The target is an ASH (abnormal spindle-like microcephaly-associated) domain-containing protein from an Acidobacteriota bacterium. Its site combines a largely hydrophobic helix, the loop preceding it, and a group of β-strands with their adjoining loops. The binder was an 86-residue miniprotein with three helices. All structures and outcomes described here were computed, not measured in an assay.

Target sequence: MSAHKSFSGNTGRSIRVLLTALVVSFCAAARGSAGTSSLKLSPEELKFGRQQLNTPTAAQKVAVTNTGSAAVGIYQIISSGVDFKQTNDCPTSLAAAASCSVSVTFQPAIDGLREGAVIIFDSGGTAPHTIVVTGVGE

Starting binder sequence: SALRRAHLALLRRLHRDFRREFYAFLREVRRRGARLSGRDLVYIDLIRRFVENNPVPPNADLAPVAAMQLWYFEQYEAIAARVEAQ

Every mutation was made in the binder, and each variant was built from, and compared with, the best design so far, initially the starting sequence.

## Variant 1: R13K

The R13K variant was predicted to keep about the same affinity. Binder Arg13, in helix 1, only grazed target Leu18, and lysine made no consistent contact. The exchange preserved a positive charge at a position that apparently contributed little. It was not carried forward.

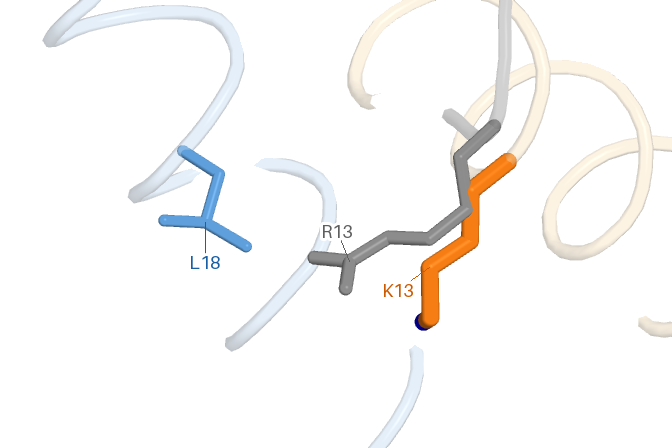
R13K near target Leu18, with the old side chain gray, the new one orange and target residues blue. Only one of the repeated predictions is pictured each time, with dashes for its possible hydrogen bonds; the description keeps to bonds found in a majority of the models.

## Variant 2: A63W/A67T

Given A63W/A67T, predicted binding dropped sharply. In helix 3, binder Ala63 had rested against target Phe26, and Ala67 against target Thr126. The variant could not be placed reliably on the target. Tryptophan may have been too large for the space beside Phe26, and β-branched threonine suits helices less well than alanine, but neither mutation was tested alone.

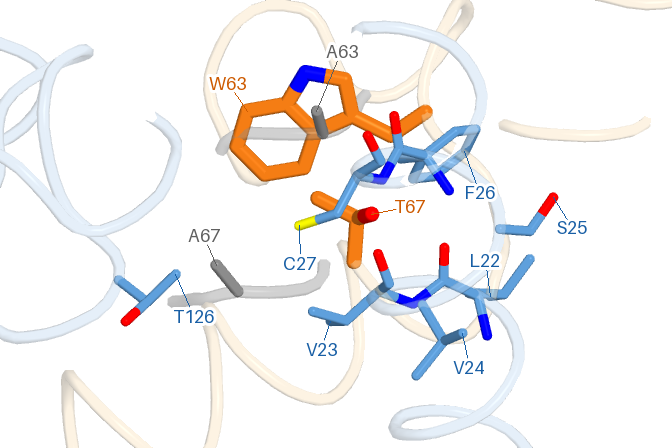
A63W/A67T laid onto the earlier design's pose, with target residues including Val23, Phe26 and Thr126.

## Variant 3: F25I

The sequence containing F25I was predicted to bind far more loosely. Binder Phe25, in helix 1, had lain against Phe7 of the target loop, and with isoleucine no dependable binding arrangement emerged. Hydrophobicity alone therefore seemed insufficient; the reach and flat face of the ring were probably needed.

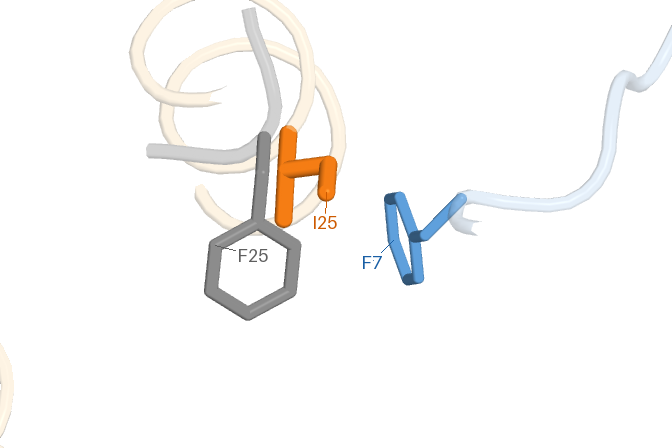
F25I laid onto the earlier design's pose, beside target Phe7.

## Variant 4: L46V

Modelled binding with L46V worsened greatly. Binder Leu46, in helix 2, met target Ser80 and Ile119 on the strands, and valine touched the same residues, so the contacts did not explain the loss. The shorter side chain may have filled the space less completely or destabilized its helix.

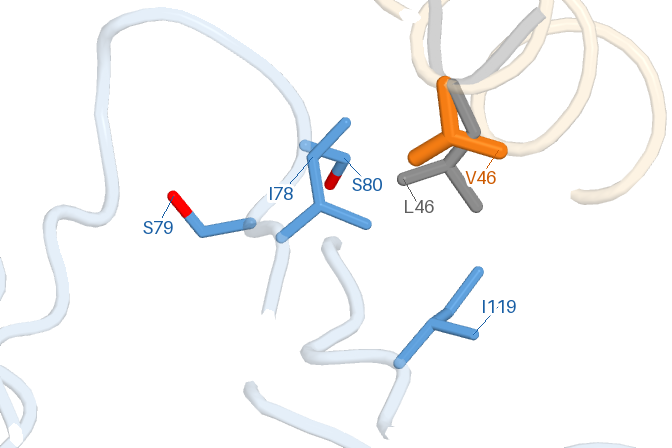
L46V with target Ile78, Ser79, Ser80 and Ile119.

## Variant 5: V83I

The V83I variant showed essentially unchanged predicted affinity. Near the end of helix 3, binder Val83 and its replacement both contacted target Phe7. This side of the ring apparently had room for an extra methylene group but gained nothing from it, and valine was retained.

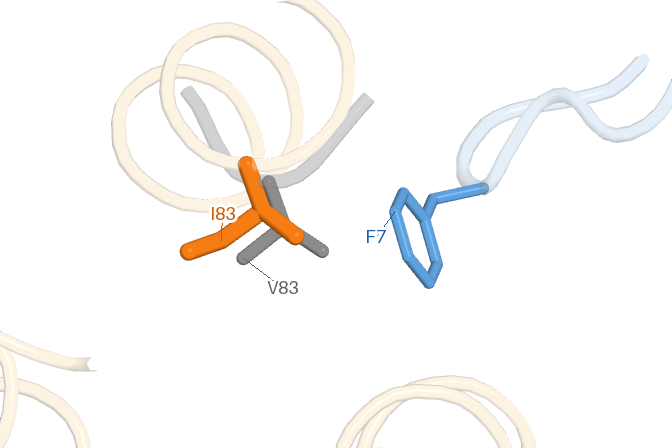
V83I beside target Phe7.

## Variant 6: E77D

Given E77D, computed binding stayed about level. Binder Glu77, in helix 3, formed a salt bridge with target Arg16. The shorter aspartate kept that pairing and also engaged target Arg13. The binder shifted, with its His7 and Leu11 moving from target Leu22 to Val23, and its Leu10 from Leu22 to Leu19. Either acid appeared to suit this basic patch, and the mutation was not adopted.

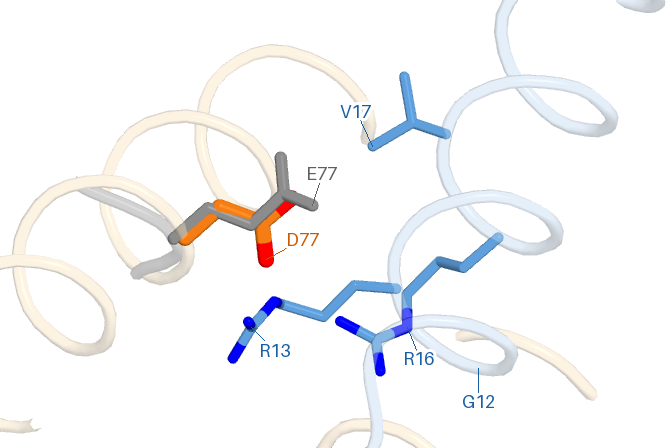
E77D with target residues including Arg13 and Arg16.

## Variant 7: L14K/L46M

The sequence containing L14K/L46M was expected to bind much more loosely. Binder Leu14, in helix 1, had nestled among target Ile15, Leu18 and Leu19. Lysine hydrogen-bonded to target Ser14 but no longer reached Leu19. Binder Met46 kept the leucine's contacts with target Ser80 and Ile119. Elsewhere, binder Leu10 left target Leu22, while binder Pro64 met target Ser123.

A charge on the hydrophobic face of the target helix was a plausible cause. However, position 46 had already proved sensitive to a change that preserved its contacts, so methionine could not be excluded.

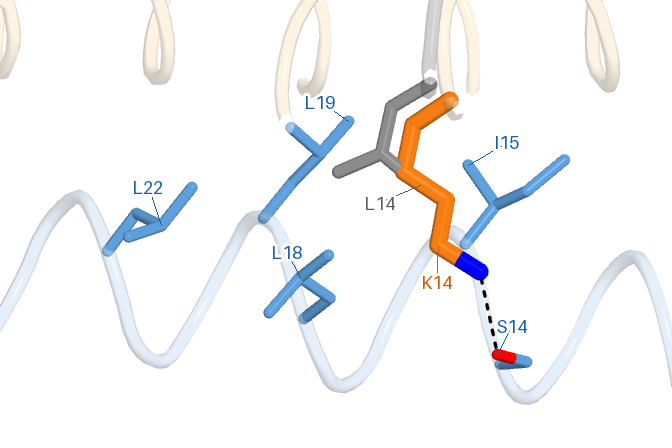
L14K with target Ser14, Ile15, Leu18, Leu19 and Leu22.

## Variant 8: D45G/E77D

Predicted binding with D45G/E77D worsened. Binder Asp45, in helix 2, had hydrogen-bonded to the backbone of target Gly81, whereas glycine made no lasting contact. Binder Asp77 paired with target Arg16 and touched target Arg13, this time without a salt bridge to it, and the binder shifted as before. Because E77D alone had been roughly neutral, D45G was the likelier cause, through the lost hydrogen bond or a more flexible helix.

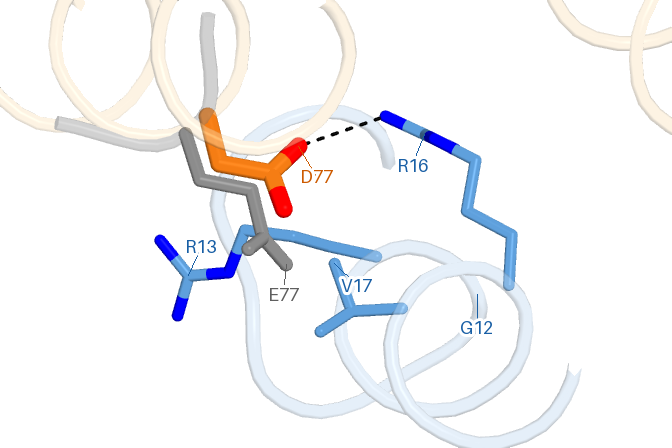
E77D in the D45G/E77D variant, with target residues including Arg13 and Arg16.

## Variant 9: R32M

The R32M variant suffered a large loss of predicted affinity. Binder Arg32, in helix 1, had hydrogen-bonded to target His4 while lying against target Phe7. With methionine, the position of the binder became uncertain. Methionine offers a long nonpolar chain but no side-chain hydrogen-bond donor, which suggested that the polar tip of arginine helped to secure the loop.

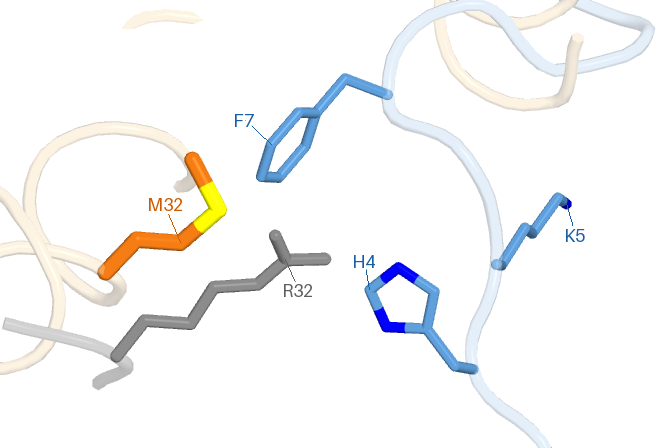
R32M laid onto the earlier design's pose, with target His4, Lys5 and Phe7.

## Variant 10: L70Y/Y72L

Given L70Y/Y72L, modelled binding dropped. In helix 3, binder Tyr70 kept the leucine's contacts with target Leu19 and Val23 and added Thr20. Binder Tyr72 had hydrogen-bonded to target Gln76 and touched target Phe121, and leucine maintained neither interaction. Binder Phe73 also gained target Leu19, while binder Arg49 lost target Ile78. Weaker contact with the strands may have outweighed the additions along the target helix, although the mutations were not separated.

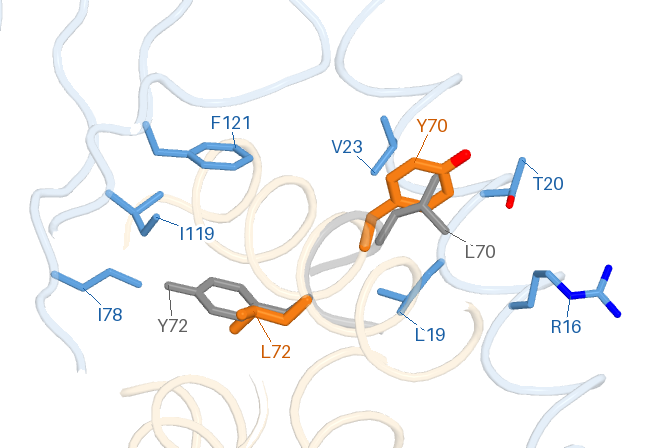
L70Y/Y72L with target residues including Leu19, Thr20, Val23 and Phe121.

## Variant 11: F18Y/L62P

The sequence containing F18Y/L62P was predicted to bind about as tightly. Binder residue 18, in helix 1, only brushed target Ile15 with either ring. Binder Pro62 preserved the leucine's contact with target Phe26, and was probably tolerated because it lay near the start of helix 3, where proline is least disruptive. Binder Met68 gained target Tyr75, and binder His7 lost target Leu22. Neither mutation was kept.

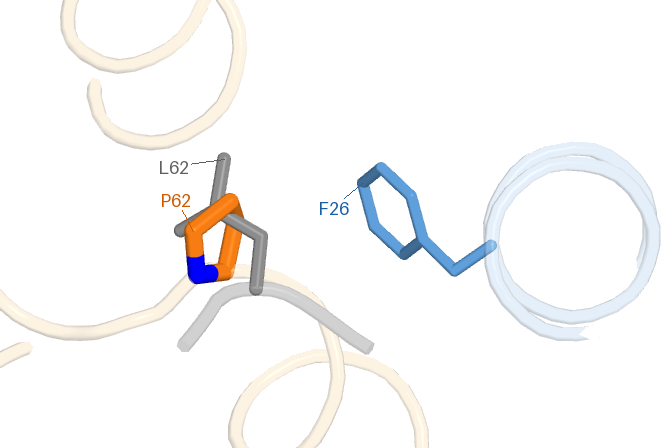
L62P beside target Phe26.

## Variant 12: M68Y

Computed binding with M68Y worsened severely. Binder Met68, in helix 3, had fitted against target Gln76 and Phe121, and the tyrosine variant yielded no trustworthy complex. A broad, rigid ring probably could not occupy a space suited to a slender, flexible chain.

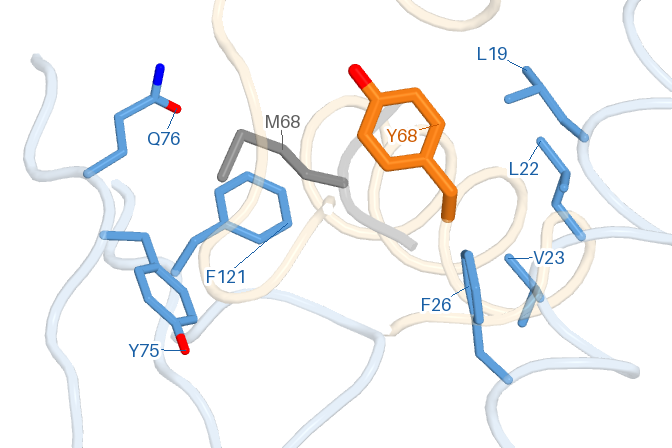
M68Y laid onto the earlier design's pose, with target residues including Tyr75, Gln76 and Phe121.

## Variant 13: E21V

The E21V variant roughly kept its predicted affinity. Binder Glu21, in helix 1, hydrogen-bonded to the backbone of target Gly12, whereas valine leaned on neighboring Thr11. The hydrogen bond was either dispensable or offset by the nonpolar contact. The starting sequence remained the best design so far.

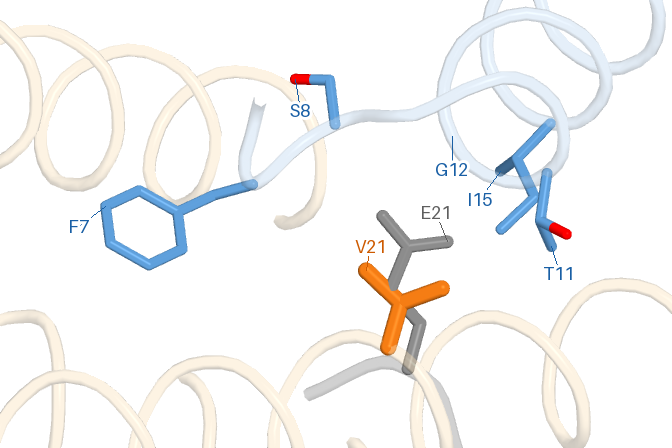
E21V with target residues including Thr11 and Gly12.

## Variant 14: A67R

Given A67R, predicted binding rose. Binder Ala67 had touched target Thr126. Arginine instead lay against Val23 of the target helix and hydrogen-bonded to the backbone of Gly125 in a target loop. Its long aliphatic stem and polar tip seemed well suited to spanning these two parts of the site. This variant became the best design so far.

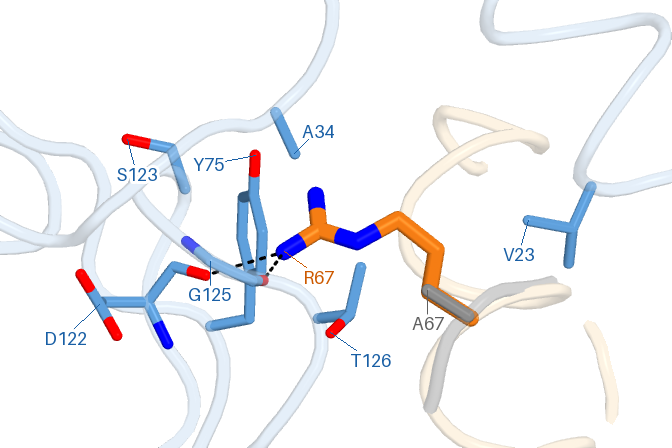
A67R with target residues including Val23, Gly125 and Thr126.

## Variant 15: R49Q/M68K

The sequence containing R49Q/M68K, added to A67R, was predicted to bind more tightly. In the A67R design, binder Arg49 of helix 2 touched target Ile78. Glutamine kept that contact and restored a hydrogen bond to the backbone of target Ser79 that arginine had made in the starting design. Binder Lys68 preserved the methionine's contact with target Phe121 and hydrogen-bonded to target Gln76, while binder Tyr72 lost its own bond to that residue. Binder Arg32 gained a bond to the backbone of target Lys5, and binder Trp71 reached target Ile119.

Unlike tyrosine, lysine retained the slender shape of methionine, which may explain why it was accommodated. Neither mutation could be credited individually, and both were carried forward in the best design so far.

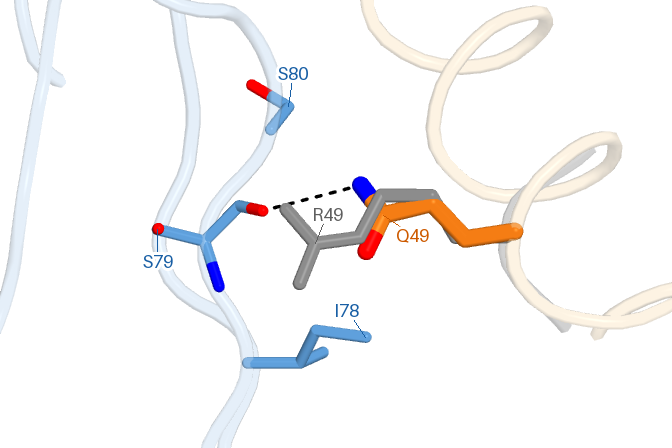
R49Q with target Ile78, Ser79 and Ser80.

## Variant 16: E28D

Modelled binding with E28D held about steady. Binder residue 28, in helix 1, contacted target Phe7 as either acid. Binder Arg32 lost its bond to the backbone of target Lys5, while binder Glu77 made additional contact with target Arg16. Side-chain length seemed to matter little here, and glutamate was retained.

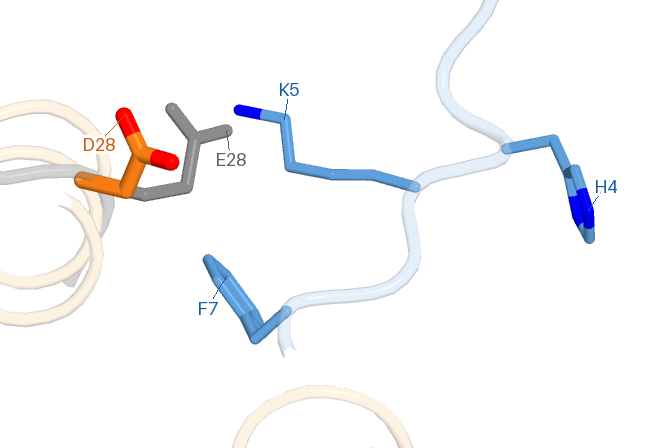
E28D with target His4, Lys5 and Phe7.

## Resulting design and interface requirements

The best design overall carried R49Q/A67R/M68K and was predicted to bind better than the starting sequence, with a confidently modelled interface. In this complex, binder Arg67 still contacted target Val23, but its hydrogen bond to Gly125 was absent, leaving the importance of that bond uncertain. Binder Glu74 joined Glu77 in pairing with target Arg16.

Final binder sequence: SALRRAHLALLRRLHRDFRREFYAFLREVRRRGARLSGRDLVYIDLIRQFVENNPVPPNADLAPVARKQLWYFEQYEAIAARVEAQ

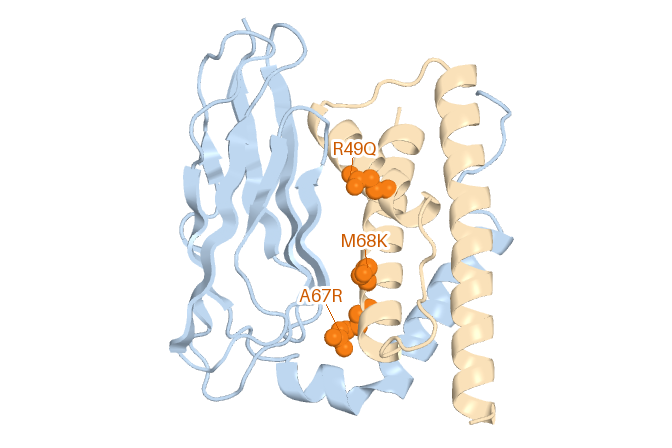
The final complex, with the target pale blue, the binder pale orange and the side chains changed by R49Q/A67R/M68K as orange spheres.

At the target loop around Phe7, the predictions favored an aromatic ring at binder position 25 and a long hydrogen-bond donor at 32. Along the hydrophobic target helix, they favored keeping binder Leu14, Ala63 and Leu70, although these were only altered in double mutants. An acid of either length at binder position 77 complemented target Arg16.

Facing the target strands and adjoining loops, the predictions favored binder Leu46, Asp45 and probably Tyr72. The predicted gains came from flexible side chains combining nonpolar contact with a polar end: Arg67 alone, then Gln49 and Lys68 together.

The predictions argued against shortening Leu46, removing the ring at 25 or the polar tip at 32, and placing a ring at 68. Less certainly, they disfavored glycine at 45, bulk at 63 and charge at 14. The substitutions tried at binder positions 13, 18, 21, 28, 62 and 83 were tolerated but offered no clear predicted benefit.